User: A tryptophan on a strand near the C-terminus marks this site on the bacterial UPF0102 protein Ssed_4252. I have an 87-residue minibinder for it.

The target: MMDNNEPISAEHGQAGENLAMNYLLEQGLTFIERNVRFKFGEIDLVMKNGKEWIFVEVKYRSKSQYGGAINALSSGQIKRLRRAAEHYMQLNNIDAICRFDLIAVDAGQIQWLPNAF

The starting binder: MKRRFRFASDMTFEEQLEYYLAAGERARTAALVFLAHQVVAHRYPDNPELVRLAEEALALFEEPTDDPAEHLARLKRQARRIIRRIQ

A model of the two together, with the target as the first chain:
């Protein structure tokens, strides 16, 4: 028997977002919603920690192609994420501190960078 | 009253520090530890003592624990050690 039952890689799509969400739930965050899309930007995960709102970007990495997860975000991506978060907060009448967390997923491994930008 | 959301990253370093230092729970302590590490990496990369302290804080964060309250207190103390040295 040469093949083992290995976990499916969480590097892409829904599987990666599910892994990231489950990881953050284990860290004590509460899930609010996912895949929030506006014309001008999108948010992968919306989470809470107490009264703090946390907008999560999930990035998929090839093992040797990136320096650090934070270097994978362009200023344009950051601007779009901030704009989407601003709109989300306004639509939902949220008056709170909010932050952006980055989750890097690489071959089923999670790197969590809280308050990354 | 004009009450608005506020992004943590738009706050000054002092404001973020005060906000996260007040936290008594793991997710905000995680943010504090990583904030301290980021400041050291960006502003003090050539200070080996600060780099060591910052790396030790991340290592402590990753340690398994059977006493979460004590582990959290240790994390906060380590973060404070770094923060005092960079202010």
């Amino acid at each position: 028997m040469m093949d083992n039952n290995e976990p499916i890689s969480a590097e892409h799509g829904q599987a990666g977002e599910n892994l990231a969400m489950n990881y953050l739930l284990e860290q004590g965050l509460t899930f609010i919603e996912r895949n929030v899309r506006f014309k001008f930007g999108e948010i992968d995960l919306v989470m809470k920690n107490g009264k703090e709102w946390i907008f999560v970007e999930v990035k998929y990495r090839s093992k040797s192609q990136y320096g650090g997860a934070i270097n994978a975000l362009s200023s344009g991506q950051i601007k779009r994420l901030r704009r989407a978060a601003e709109h989300y907060m306004q639509l939902n009448n949220i008056d709170a501190i909010c932050r952006f967390d980055l989750i890097a997923v690489d071959a089923g491994q999670i790197q969590w960078l809280p308050n990354a930008f | 009253m004009k009450r608005r959301f506020r992004f943590a990253s738009d706050m000054t370093f002092e404001e973020q520090l005060e906000y996260y230092l007040a936290a008594g729970e793991r997710a905000r302590t995680a943010a504090l530890v990583f904030l301290a590490h980021q400041v050291v990496a960006h502003r003090y990369p050539d200070n080996p003592e600060l780099v060591r302290l910052a790396e030790e804080a991340l290592a402590l964060f990753e340690e398994p624990t059977d006493d979460p309250a004590e582990h959290l207190a240790r994390l906060k103390r380590q973060a404070r050690r770094i923060i005092r040295r960079i202010q």

Model: The tryptophan is the target's W112, and the site extends to the helix carrying its R82 and M89. Every structure and outcome here comes from computation, not from measured binding. Replacements are always in the binder, and each mutant is compared with the parent sequence, the best design so far.

User: Any binding penalty from R3->A/R4->K/A27->K?

Model: Yes, a large predicted one. Loop residues R3 and R4 hardly engage the target, while A27, in helix 2, rests against its N49. Lysine may be too long there, but the mutant has no reliable modelled placement to check.

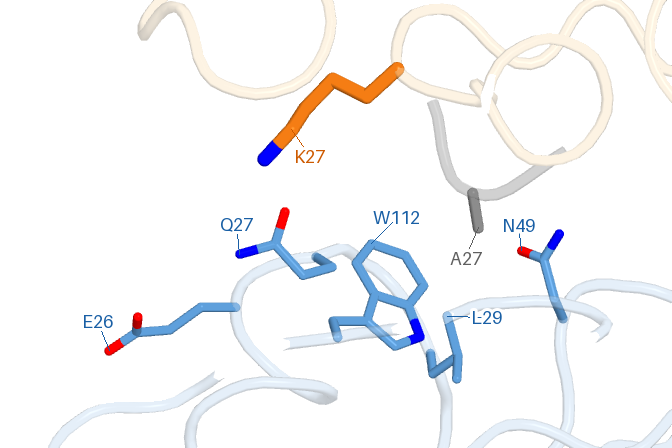
A27->K overlaid on the parent's pose near target N49 and W112, with the old side chain gray, the new orange and target residues blue. Dashes in these pictures mark polar contacts in a single prediction; the description keeps to bonds found in a majority of the models.

User: Would F7->L outcompete the parent sequence?

Model: No, it is predicted to lose. Loop residue F7 nestles among the target's R82, A85, E86, C98 and F100. The mutant's placement is uncertain, but leucine probably fills that pocket less well than a flat ring.

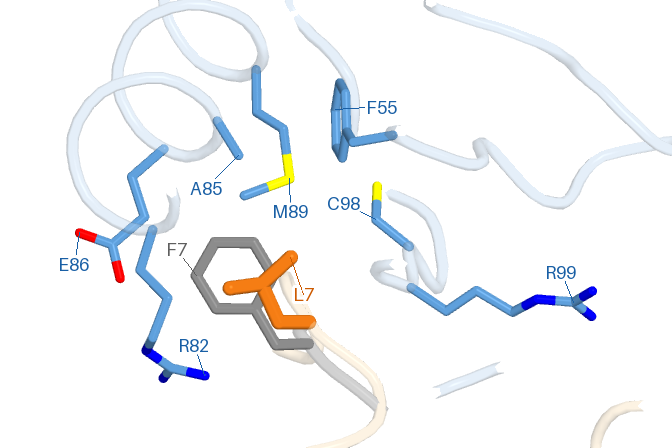
F7->L with target R82, A85 and C98.

User: Is S9->T/R26->H a worse binder?

Model: Yes, by prediction. Loop residue S9 hydrogen-bonds to the target's R82 and F117 backbone, and R26, in helix 2, to its Q27. A branched threonine or shorter histidine could disturb these bonds, but no dependable structure shows which.

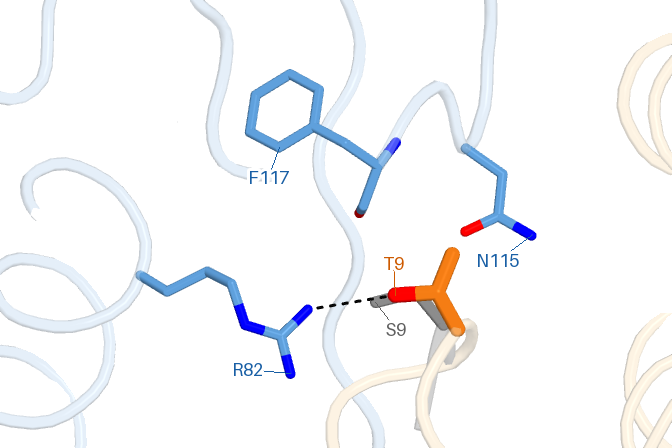
S9->T with target R82 and F117.

User: Is R3->N/R26->H/F61->I worth synthesizing for tighter binding?

Model: No, it is expected to bind worse. R3 has no lasting contact, so suspicion falls on R26's hydrogen bond and on F61, whose ring in helix 3 lies against target W112. The mutant's own contacts are unresolved.

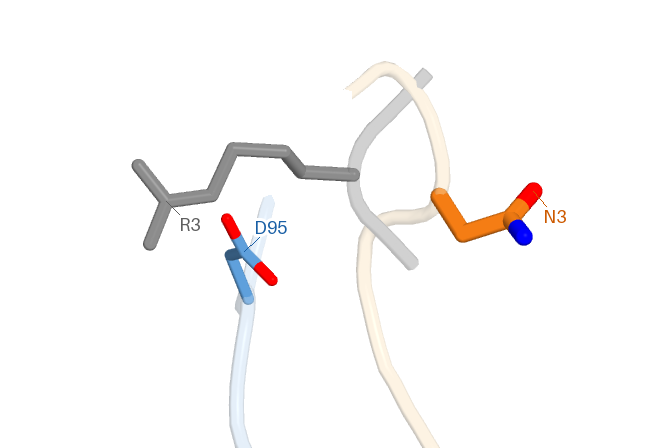
R3->N with target D95.

User: Is binding diminished with F5->I?

Model: Yes, predicted binding is diminished. Loop residue F5 covers the target's E86, M89, Q90 and C98. Isoleucine yields no trustworthy arrangement, perhaps because it cannot span that patch.

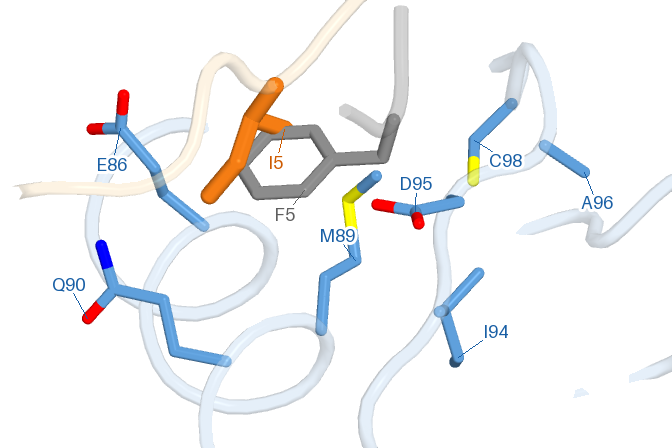
F5->I with target E86, M89 and Q90.

User: Does R4->K/A31->E/Q38->W carry a penalty?

Model: Yes, a heavy computed penalty. In helix 2, A31 grazes the target's R99, P114 and N115, and Q38 its N115 and A116. Larger side chains may crowd this surface, though the mutant cannot be placed with confidence.

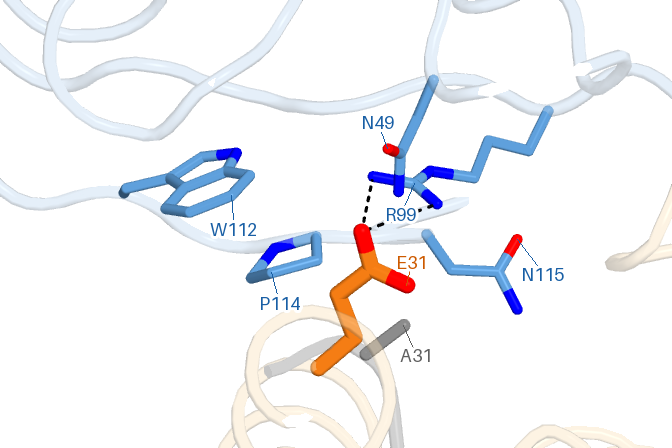
A31->E with target R99, P114 and N115.

User: Would A8->V/A27->S beat the parent sequence?

Model: Yes, it is predicted to, and it becomes the parent sequence. In the loop, V8 keeps the backbone hydrogen bond to target C98 and adds contact with target R99. S27 trades contact with the target's N49 for a hydrogen bond to its R99 and a place against its W112. A small hydroxyl seems to suit this spot, though the replacements share the credit.

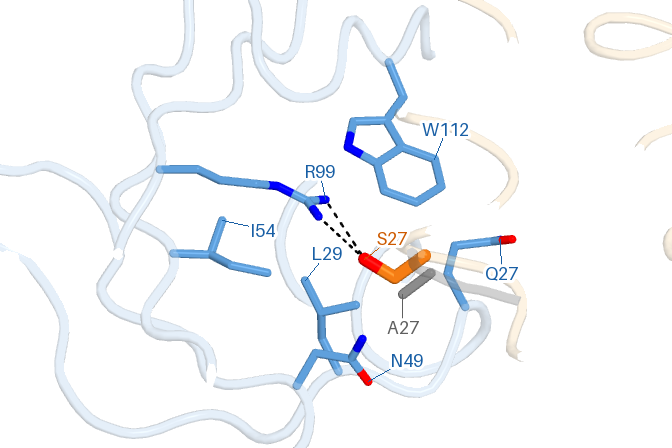
A27->S with target N49, R99 and W112.

User: Does Y19->I/S27->Y make a worse binder?

Model: Yes, far worse in the prediction, with no settled placement. Y19, in helix 1, hydrogen-bonds to target E52 and touches target I97. Isoleucine cannot make that bond, and tyrosine may be too bulky to replace serine beside target R99.

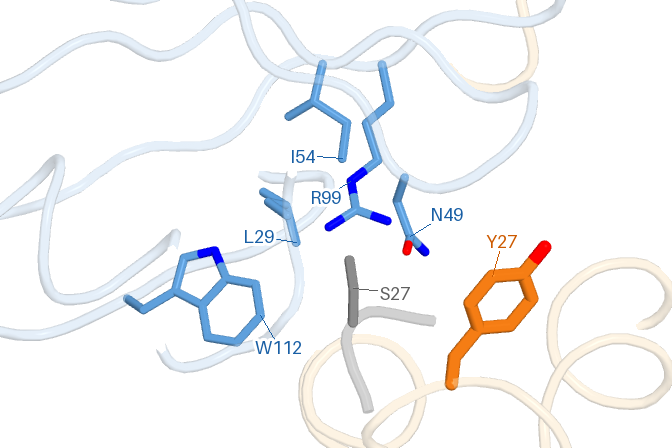
S27->Y overlaid on the parent's pose near target R99 and W112.

User: Is A31->Q worth making?

Model: No, its predicted binding is worse. Glutamine presses on the target's R99 and P114, which alanine only skims, but the binder's Y19 loses its bond to target E52. The added bulk may nudge the binder out of position.

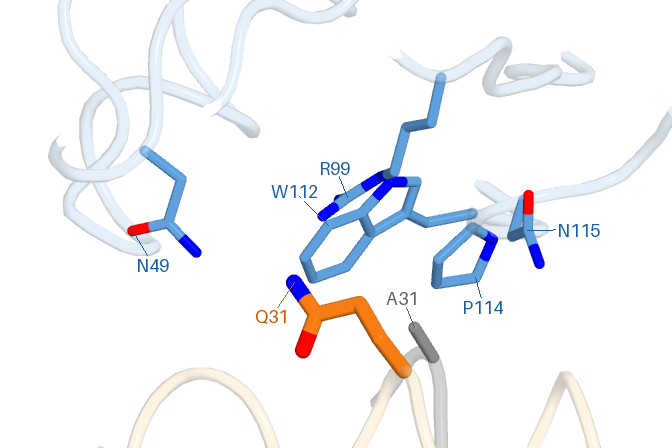
A31->Q with target R99 and P114.

User: Does R4->H diminish binding?

Model: No, modelled binding is about the same, so the parent sequence stays. Arginine brushes the target's D95 and A96, while the histidine mutant forms a backbone hydrogen bond with that D95, apparently adding little.

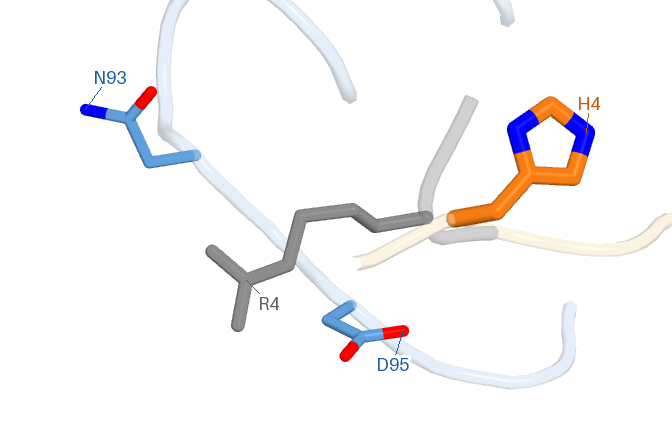
R4->H with target N93 and D95.

User: Any penalty from L35->T?

Model: None; it is a large predicted bonus, and this becomes the parent sequence. L35, in helix 2, has no consistent target contact, whereas threonine hydrogen-bonds to target N115. Giving that amide a polar partner plausibly explains the gain, which belongs to this replacement alone.

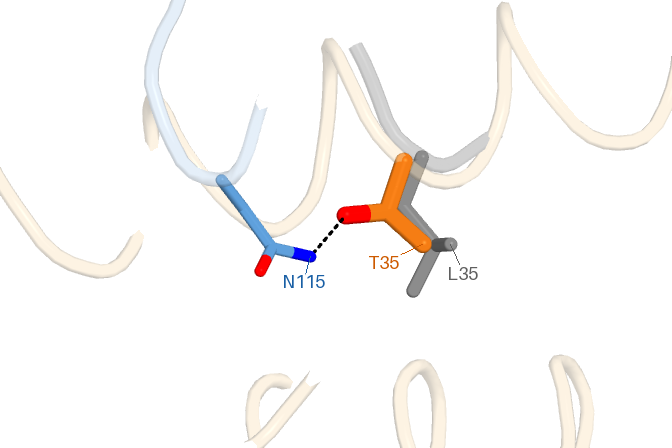
L35->T with target N115.

User: Would F34->V/F61->H/E62->L outcompete the parent sequence?

Model: Yes, it is expected to, and all three are carried forward. V34, in helix 2, touches the target's L113 as well as the P114 that phenylalanine reaches. H61 keeps a ring against target W112 and adds a hydrogen bond to its backbone. L62 meets target Q111, where glutamate has no steady partner. The helices seem to sit closer along this strand, but no replacement is isolated.

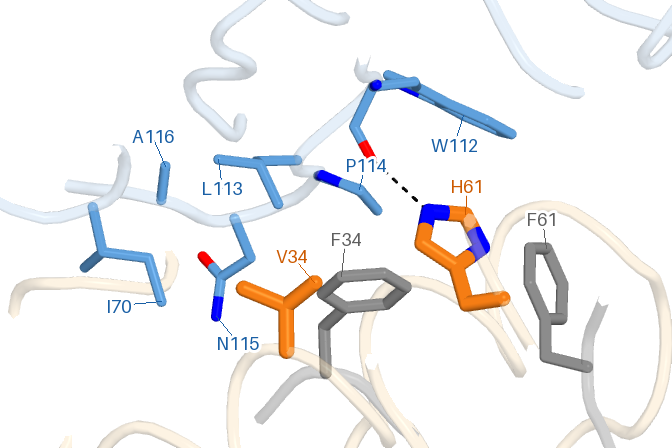
F34->V/F61->H with target W112, L113 and P114.

User: Is R6->Y/M11->A/A31->V a worse binder?

Model: Yes, much worse by prediction. In the loop, Y6 keeps the backbone bond to target C98 and gains a hydrogen bond to target D95, but A11 loses methionine's contact with target I97. V31 adds contact with target N115, while the binder's R26 and S27 lose their bonds to the target's Q27 and R99. Those losses may outweigh the gains.

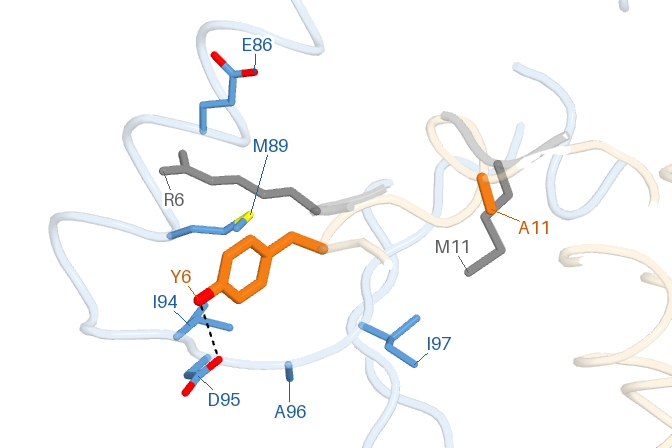
R6->Y/M11->A with target D95 and I97.

User: Is F7->R/V8->A worth synthesizing?

Model: No, it is predicted to bind far worse. R7 fills less of the pocket and brings positive charge beside target R82, whose salt bridge with the binder's D10 disappears. A8 gives up contact with the target's R99 and N115. Repulsion is a likely cause.

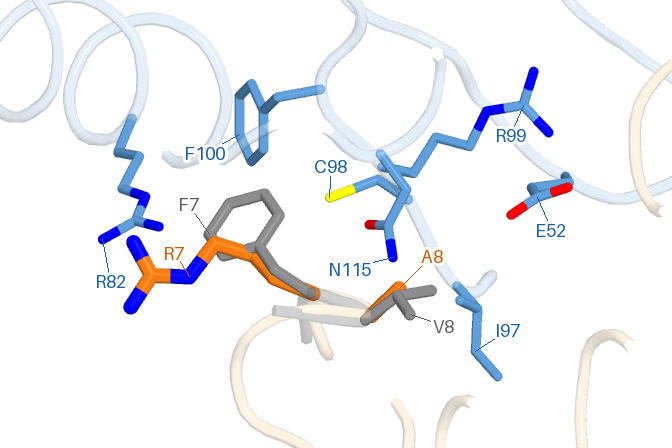
F7->R/V8->A with target R82, R99 and F100.

User: Is binding diminished with R3->K/R28->L/H61->I?

Model: Yes, sharply, in the model. K3 gains contact with target D95, but L28, in helix 2, cannot keep arginine's salt bridge to target E52. I61 loses the bond to the backbone of target W112 and scarcely reaches that residue. Either loss could matter.

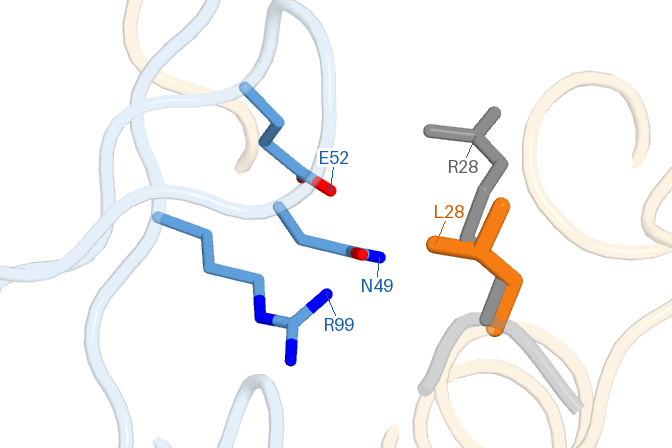
R28->L with target N49, E52 and R99.

User: Any penalty from R3->K/L58->A/L62->Y?

Model: Yes, a large predicted penalty. K3 remains peripheral, A58 drops leucine's faint contact with target L113, and Y62 only grazes the target's Q111, against which leucine sits firmly. The binder's F7 also loses the target's F55 and M89, so the changes in helix 3 may shift the whole fit.

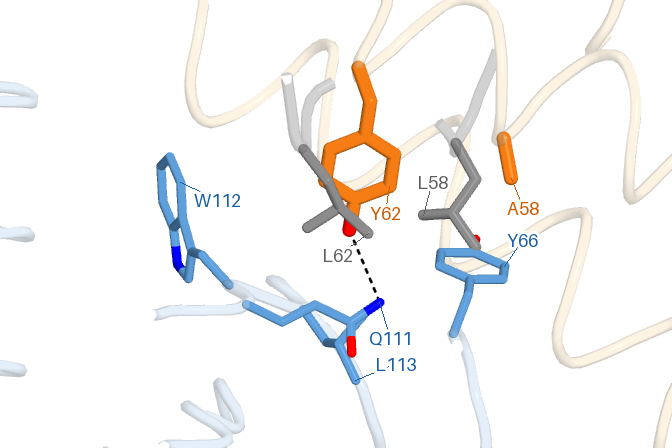
L62->Y/L58->A with target Q111, W112 and L113.

User: Would F7->Y/H37->N/L58->W win against the parent sequence?

Model: No, it is expected to lose. Y7 hydrogen-bonds to the backbone of target R82 but loses the target's F55, A85 and E86, suggesting that the hydroxyl displaces the ring. Position 37 stays out of contact. W58 leans on target L113, while the binder's R26 loses its bond to target Q27. The blame cannot be divided.

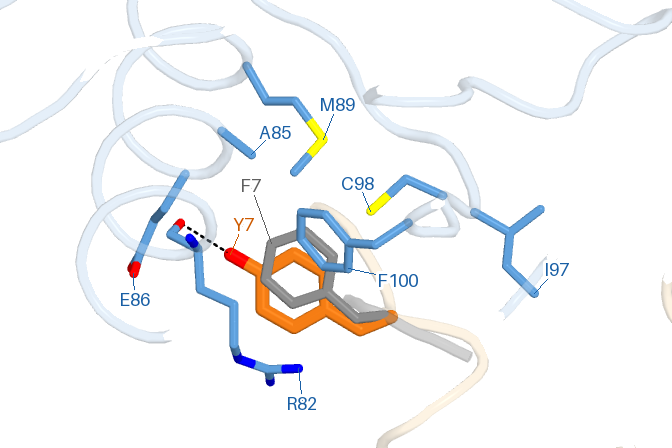
F7->Y with target R82, M89 and F100.

User: Does V8->A/V34->L/Q87->M bind worse?

Model: No, predicted binding is about the same, and the parent sequence stays. A8 loses the target's R99 and N115 but keeps the backbone bond to its C98. L34 covers the target's L113 and P114 as valine does, and position 87 touches nothing. Alanine thus looks tolerable at position 8, which points to arginine as the problem in F7->R/V8->A.

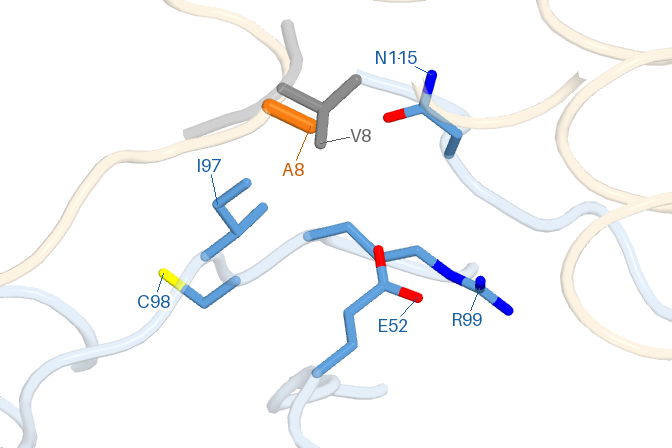
V8->A with target C98, R99 and N115.

User: Which design is best overall?

Model: The one carrying A8->V/A27->S/F34->V/L35->T/F61->H/E62->L, with a confidently modelled interface and far better predicted binding than the start.

Its sequence: MKRRFRFVSDMTFEEQLEYYLAAGERSRTAALVVTAHQVVAHRYPDNPELVRLAEEALALHLEPTDDPAEHLARLKRQARRIIRRIQ

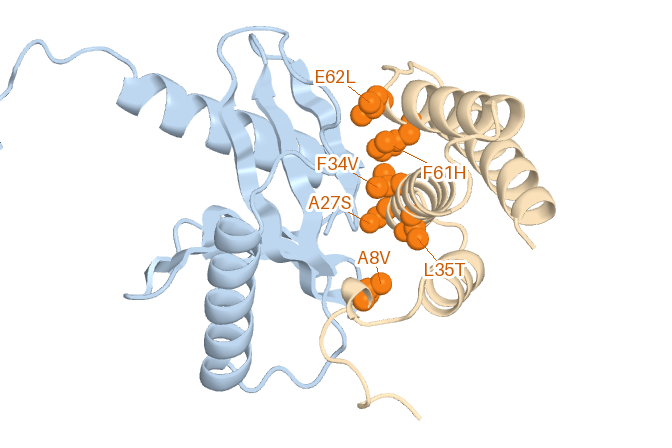
The final complex, target pale blue and binder pale orange, with side chains that differ from the start as orange spheres.

User: What does this target want from a binder?

Model: The predictions favor a loop whose backbone pairs with target C98 at binder positions 6 and 8, with phenylalanine at 7 filling the pocket by the target's R82 and F100. They also favor keeping the binder's F5, and its M11 against target I97.

The best design gives polar groups matching partners: the binder's D10 and R28 form salt bridges with the target's R82 and E52, and its R26 and S27 bond to the target's Q27 and R99. Threonine at 35, facing target N115, brings the clearest single predicted gain. Along the target's Q111 to P114, the models favor valine or leucine at binder position 34, histidine at 61 and leucine at 62, though these are only seen in combinations.

The predictions argue against enlarging the binder's A31, putting long or bulky side chains at 27, stripping its polar partners for target E52, or replacing its F7, especially with a positive charge.